Student: The target is a cyclic nucleotide-binding domain-containing protein from Chloroflexota: MFLDNMSVDEPNHWLVTWAYGGETFEMLRSYAEEVRYPARATIFSEGDPSDAMYLIVEGMALVTHIDENGEERTLSIVTEGQSFGEVGLLLGQPRHATIAAGLDMRLLKITPAVLQQLEKDKPGLMLTVYKTLAQTLADQWMRGAPWATKSRKVG

The starting nanobody, numbered sequentially along its chain, is: EVQLLESGGGLVQPGGSLRLSCAASGRTSSISFMGWFRQAPGKGREFVATIYWRSDFTYYGDSVKGRFTISRDNSKNTAYLQMNSLRAEDTAVYYCAALVYTNVLLSDEGNYDYWGQGTQVTVSS

Here is the predicted structure of the unmutated complex.
Amino acid sequence: MFLDNMSVDEPNHWLVTWAYGGETFEMLRSYAEEVRYPARATIFSEGDPSDAMYLIVEGMALVTHIDENGEERTLSIVTEGQSFGEVGLLLGQPRHATIAAGLDMRLLKITPAVLQQLEKDKPGLMLTVYKTLAQTLADQWMRGAPWATKSRKVG
Amino acid sequence: EVQLLESGGGLVQPGGSLRLSCAASGRTSSISFMGWFRQAPGKGREFVATIYWRSDFTYYGDSVKGRFTISRDNSKNTAYLQMNSLRAEDTAVYYCAALVYTNVLLSDEGNYDYWGQGTQVTVSS
């Protein structure tokens, strides 16, 4: 089983979705392109056009930033069962961070065309995808993700 | 729920070394990172170092880079902080912390879900 050893106490939201149904994952996989990156490869850079979001099937990605001195600094990681690249895609904005492969990776690449086709063919699945995205983004907002704006105020 | 217990603190002279241990128990399979923060008197908690529980990826605060090394022994559910070339400025209570969610800033204490009670490190001549 793809996700045999996962904890569900405070899981990432894509892992919960995949744990309940290999069929849900397999259906999404049949619409999306699987892509591979070797360790250390750049998947996309801050400022690039947002043309897709990605789900991590295997591996680990590094969220990085180039500082004022040109030094690459790692801000966080994204691991198996998590997604990245959705913020810029959903907002129609350039990439907010640089993402590089920390290990050899297998990803599902989900483009706007894939999302559009899912909306047409599999609206129930697409509802699950959007709910998962909403929960993921809400968690990131509450925890201060690396790309979150400093202008967010709590009181 | 995860429980963290630090040990290994103490008094050491400048230039000396100490090794801190943090033993995790409970639902440790949920842990993504184990890290260390420190708090000097009258100051906020400062990020020291963190290690990804499933690989050798490590991340260090600028003030300790090159002097401190974080490591792990998953068979004992324990993280270690080797502190070398200690300075008076390293005097603090050192807290072990565990992080469950990974797509967050690794250096922000607010993102760590579980905390130990702390162990005192004192560097004085």

Where do they meet?

Tutor: Mainly along the target's strand from R73 to I77. The nanobody's CDR2 lays aromatic rings there, while CDR3 makes backbone hydrogen bonds to the strand and reaches the target's helical R143. All structures and binding effects here are calculated, with nothing measured. Each candidate mutates the best nanobody so far, the parent, and only an improvement is carried forward.

Student: What does F33Q/Y101D do?

Tutor: It is predicted to diminish binding. In the parent, CDR1's F33 rests on target I77 and CDR3's Y101 on target R143. Aspartate might pair with arginine, but both rings disappear, and the candidate has no reliable placement from which to read new contacts.

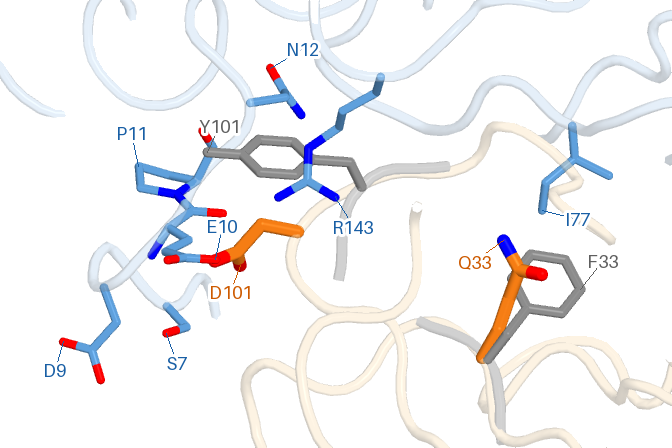
F33Q/Y101D overlaid on the parent's pose near target I77 and R143, with old side chains gray, new ones orange and target residues blue. Dashes in these pictures mark polar contacts in a single prediction; the text follows the consensus of the predictions, so the two can differ.

Student: And Y52N/T102R?

Tutor: Predicted affinity falls. CDR2's Y52 covers target M60, I77 and T79, while CDR3's T102 touches I77 and hydrogen-bonds to target Q82. The new pose is uncertain, but asparagine may cover too little, and arginine may crowd the threonine's place.

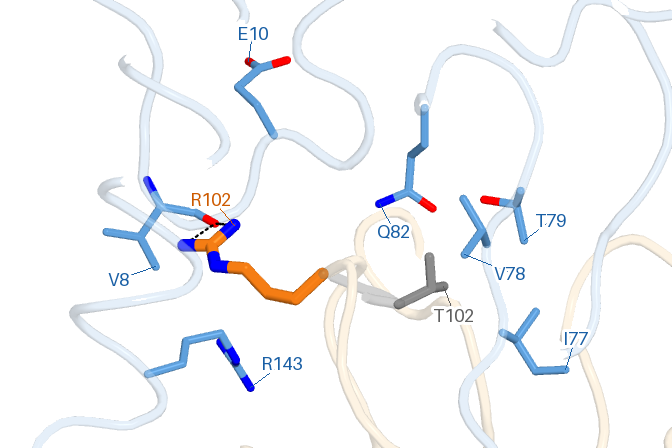
T102R near target I77, T79 and Q82.

Student: How about S29K/F33Y in CDR1?

Tutor: The calculation disfavors it. S29 has no lasting target contact, and tyrosine merely adds a hydroxyl to the ring against target I77. The binding geometry is unresolved, and the old contacts don't explain the loss.

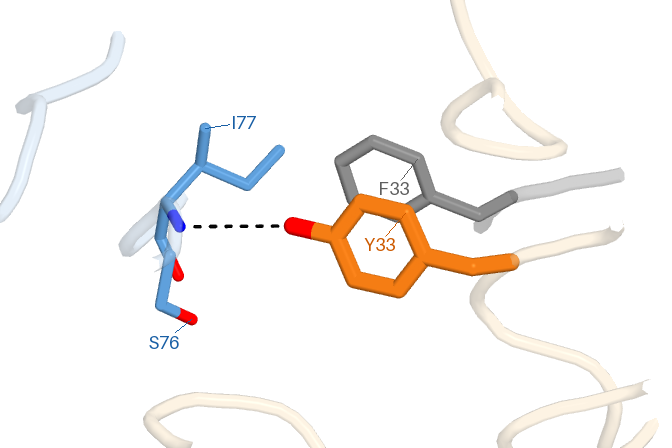
F33Y beside target S76 and I77.

Student: What happens with Y59P/V104F?

Tutor: It is a poorer predicted binder, with no dependable pose. CDR2's Y59 lies against target T74 and hydrogen-bonds to its backbone, and proline cannot reproduce that side chain's reach. In CDR3, phenylalanine may also be too bulky where V104 meets target R143.

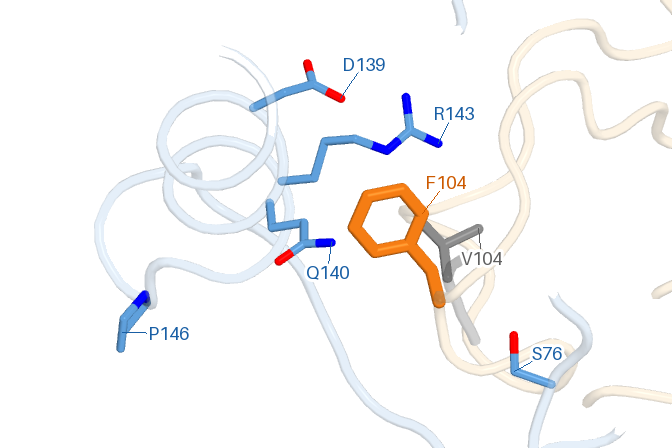
V104F near target S76, R143 and P146.

Student: And F57Q/N111W?

Tutor: Predicted binding weakens. CDR2's F57 covers target L62, T74 and I77, a largely nonpolar patch that probably suits glutamine less. CDR3's N111 hydrogen-bonds to target R143 through backbone, which tryptophan could in principle preserve, but the model cannot place this candidate with confidence.

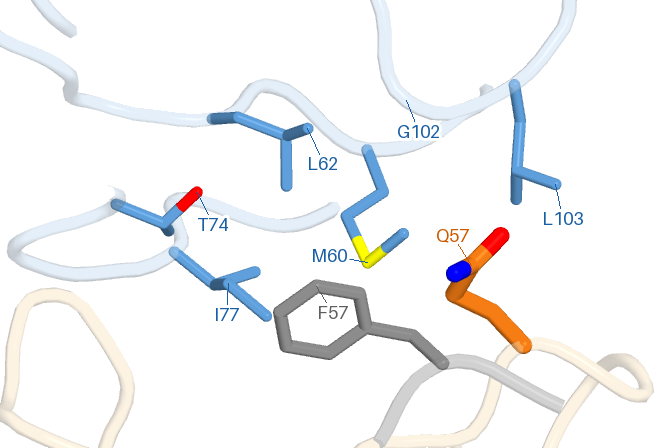
F57Q near target L62, T74 and I77.

Student: What about Y101N/L106V in CDR3?

Tutor: It is disfavored by the calculation. Y101 meets target R143, while L106 rests on target L75 and S76 and pairs backbones with L75. Both replacements are smaller and may lose packing, though the pose is too doubtful to show it.

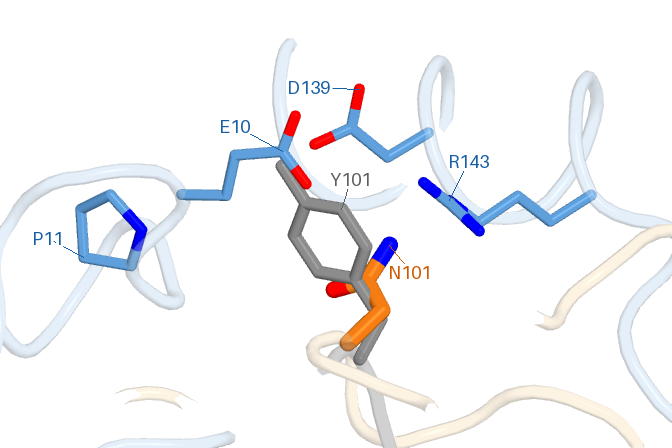
Y101N overlaid on the parent's pose near target P11 and R143.

Student: How does F33N/Y101R fare?

Tutor: Predicted affinity drops. The rings against target I77 and R143 are removed, and a positive charge is introduced near R143. With no trustworthy pose, neither mutation can be singled out.

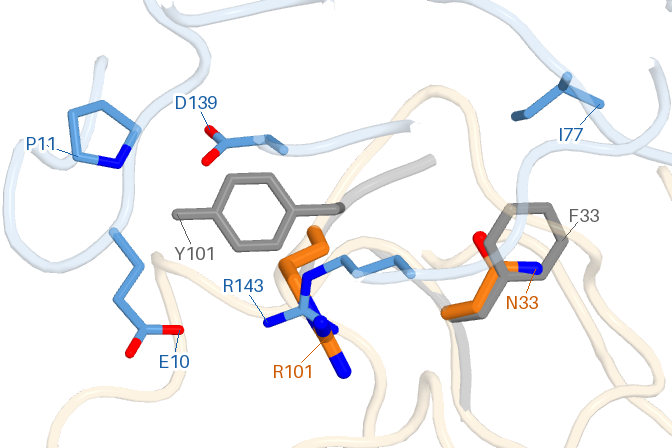
F33N/Y101R overlaid on the parent's pose near target I77 and R143.

Student: And L105R/D113Y, both in CDR3?

Tutor: Predicted binding is about unchanged, so the parent stays. The nanobody shifts: position 105 moves from target P146 to L75, and position 113 trades its salt bridge with target R143 for packing on P11. F57 also leaves target T74. The new contacts may offset the losses.

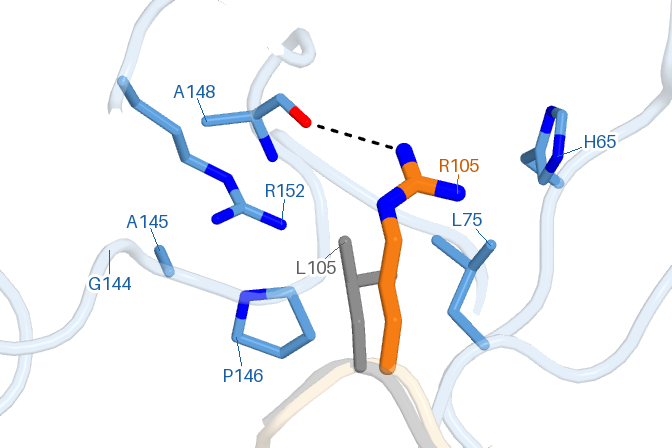
L105R near target L75 and P146.

Student: What comes of R27F/V104F?

Tutor: The pair is predicted to diminish binding, and its placement is unclear. Phenylalanine cannot keep the salt bridge from CDR1's R27 to target D9. Both candidates containing V104F lose ground, which hints at crowding by target R143 without isolating that mutation.

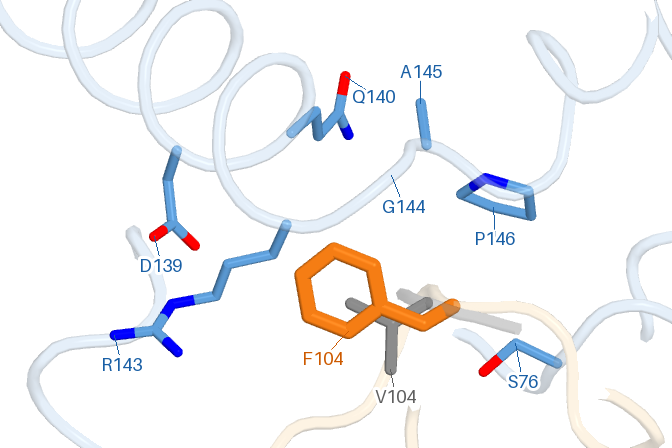
V104F among target Q140, R143 and P146.

Student: And Y52E/T102Y?

Tutor: This is a poorer predicted binder. Glutamate brings charge to where Y52 covers target M60 and I77, and tyrosine adds bulk where T102 bonds to target Q82. Either could be a mismatch, but no convincing pose emerges.

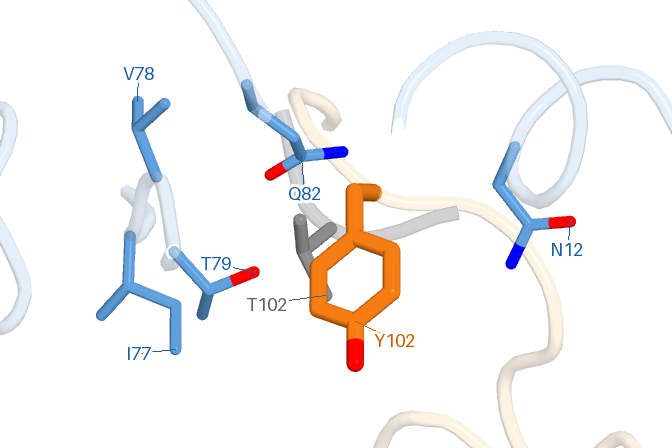
T102Y near target I77, T79 and Q82.

Student: What about F33N/V104G?

Tutor: Predicted affinity falls, and the new arrangement is uncertain. Besides removing the ring on target I77, this deletes the valine side chain against target R143. Glycine may leave a gap or loosen CDR3.

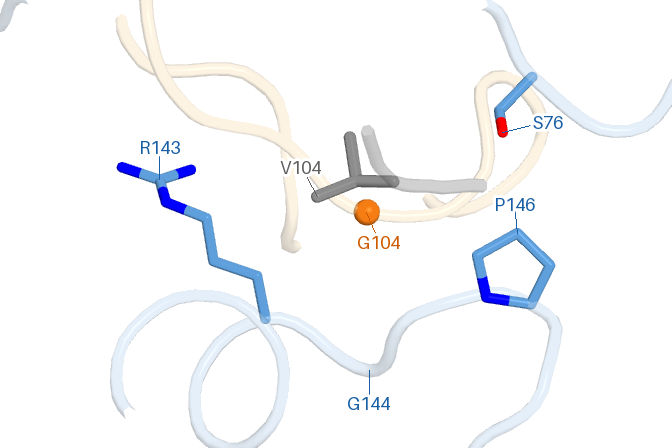
V104G overlaid on the parent's pose near target S76 and R143.

Student: And N103M/L105N in CDR3?

Tutor: The calculation rates it about level, so the parent stays. N103 pairs backbones with target I77 and touches W147, while L105 rests on target P146. The candidate lacks a credible pose, so the tie is weak evidence that these swaps are tolerated.

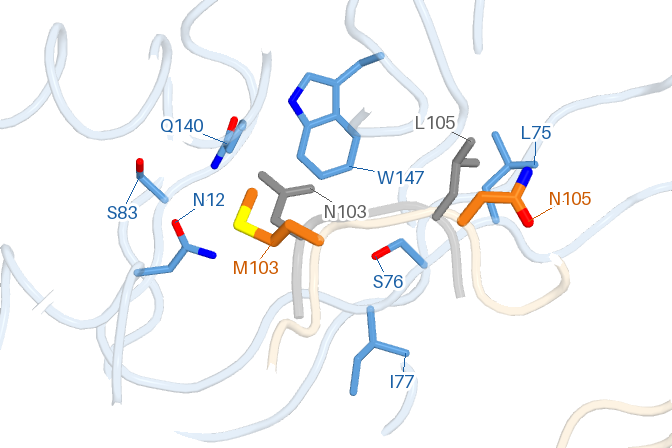
N103M/L105N near target L75, I77 and W147.

Student: How does F33Y/T102I do?

Tutor: It is disfavored by the calculation. Both original residues touch target I77. Isoleucine keeps threonine's branching but lacks the hydroxyl for bonding to target Q82, a plausible cost, although the pose is unsettled and F33Y could contribute.

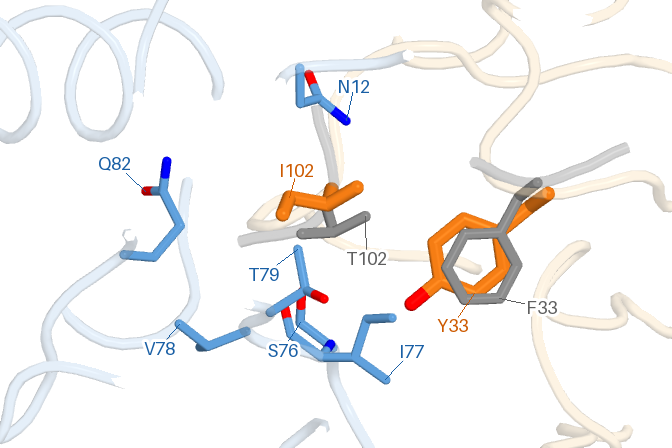
F33Y/T102I near target I77 and Q82.

Student: And T102I/L106A?

Tutor: Predicted binding diminishes, with no firm placement. The hydroxyl near target Q82 goes again, and alanine removes most of the side chain against target L75 and S76. Every candidate replacing T102 so far fares worse, though always with a second mutation.

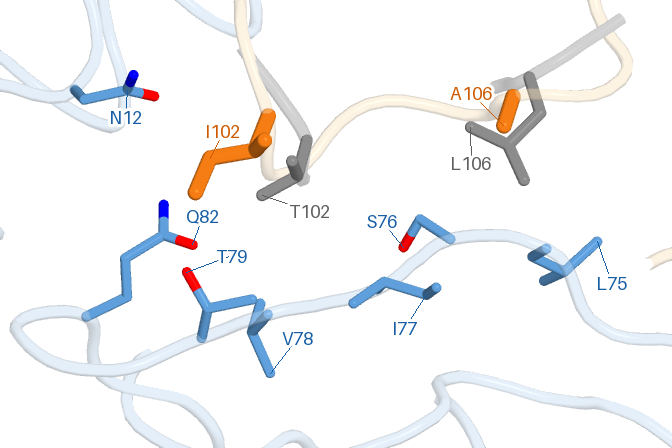
T102I/L106A near target L75, S76 and Q82.

Student: What does F57W/S107E do?

Tutor: It is predicted to boost binding and becomes the parent. As the nanobody shifts, W57 keeps target L62 and I77, leaves T74, and gains target M60 and G102. In CDR3, S107 has no stable contact, whereas E107 forms a salt bridge with target R73. Broader nonpolar coverage and charge pairing could both help.

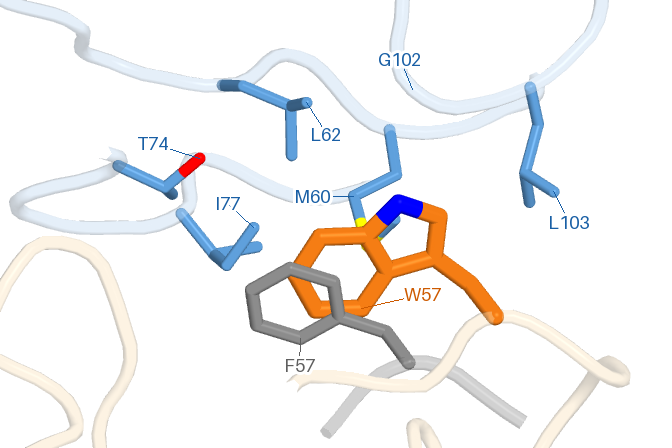
F57W near target M60, L62, I77 and G102.

Student: On that parent, what about Y101R/N103G?

Tutor: Predicted affinity falls. R101 still lies against target R143, but now two positive charges are close. G103 retains the backbone hydrogen bond to target I77. The pose moves, and R27 loses its salt bridge with target D9, which may contribute.

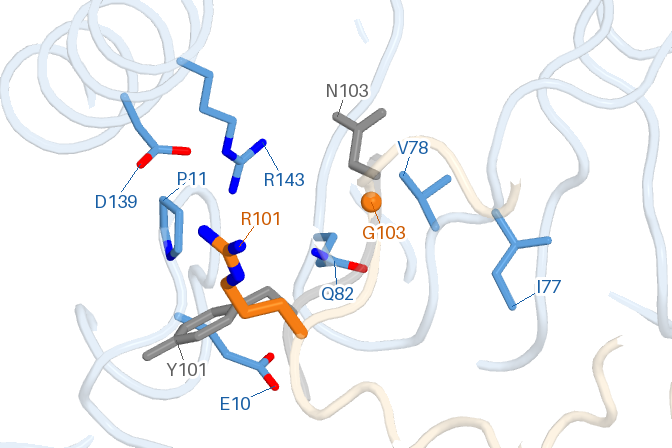
Y101R/N103G near target I77 and R143.

Student: And R54K/Y101R?

Tutor: Predicted affinity holds roughly steady, and the parent stays. Neither residue at CDR2's position 54 makes a persistent contact. R101 adds target P11 despite sitting near R143, so those like charges seem tolerable here. Elsewhere, N103 gains target P146, T102 leaves target T79, and V104 loses a backbone hydrogen bond to target S76.

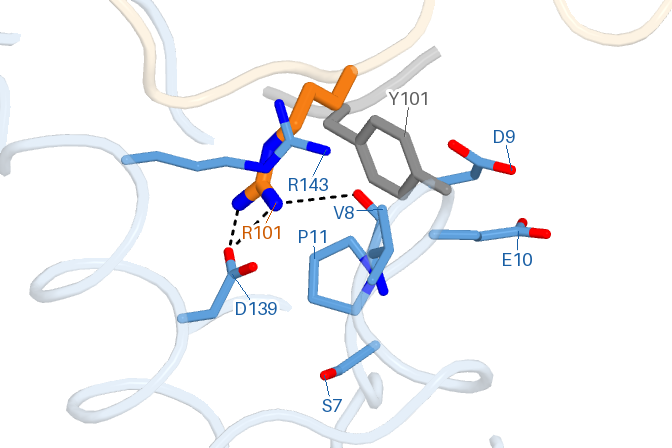
Y101R near target E10, P11 and R143.

Student: What about F33N/N103G?

Tutor: It is a far better predicted binder and becomes the parent. N33 only grazes target I77, where F33 rests against it. G103 keeps the backbone bond to I77, and L106 gains packing on target L75. Smaller side chains may let CDR3 settle against the strand, but the contact changes hardly explain so large a gain. Each mutation also appears in disfavored candidates, so neither earns the credit alone.

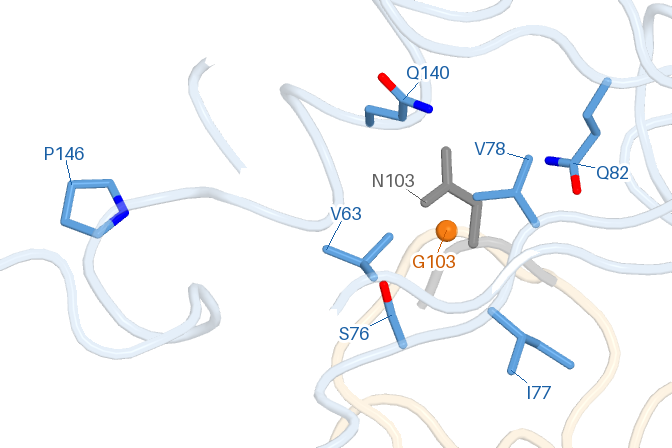
N103G near target S76, I77 and Q82.

Student: Which design is best overall?

Tutor: The one carrying F33N/F57W/N103G/S107E. Its predicted binding is far better than the start's, with moderate confidence in the interface.

Its sequence is: EVQLLESGGGLVQPGGSLRLSCAASGRTSSISNMGWFRQAPGKGREFVATIYWRSDWTYYGDSVKGRFTISRDNSKNTAYLQMNSLRAEDTAVYYCAALVYTGVLLEDEGNYDYWGQGTQVTVSS

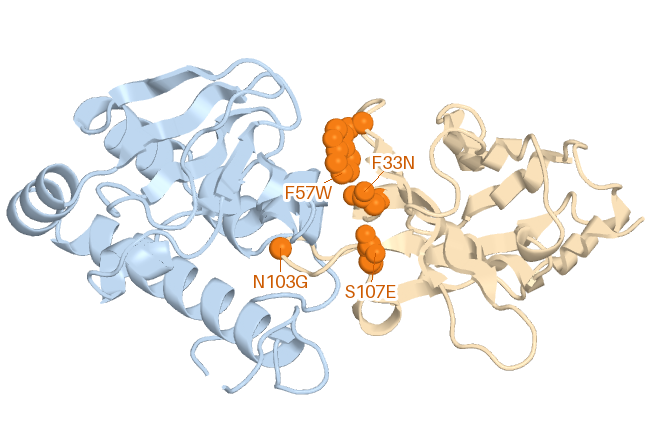
The final complex, with the target pale blue, the nanobody pale orange and side chains differing from the start as orange spheres.

Student: So what does this target want from a binder?

Tutor: The predictions favor aromatic coverage and backbone pairing along its exposed strand. Binder Y52 and W57 together cover target M60, L62 and I77, while Y59 hydrogen-bonds to target T74. Binder G103 and L106 pair backbones with target I77 and L75, and leucine adds nonpolar packing. Small, polar T102 bonds to target N12 and Q82, and Y101 and V104 lie against target R143.

Opposite charges complete the modelled interface: binder R27 with target E10, D62 with target R73, and D113 with target R143. The E107 salt bridge does not persist in the final model.

Since every mutation comes in a pair, the cautions are tentative. The predictions favor keeping N33 and G103 together, and they disfavor losing the rings at binder positions 52, 57 and 59, enlarging T102, shortening L106, or making V104 much larger or smaller.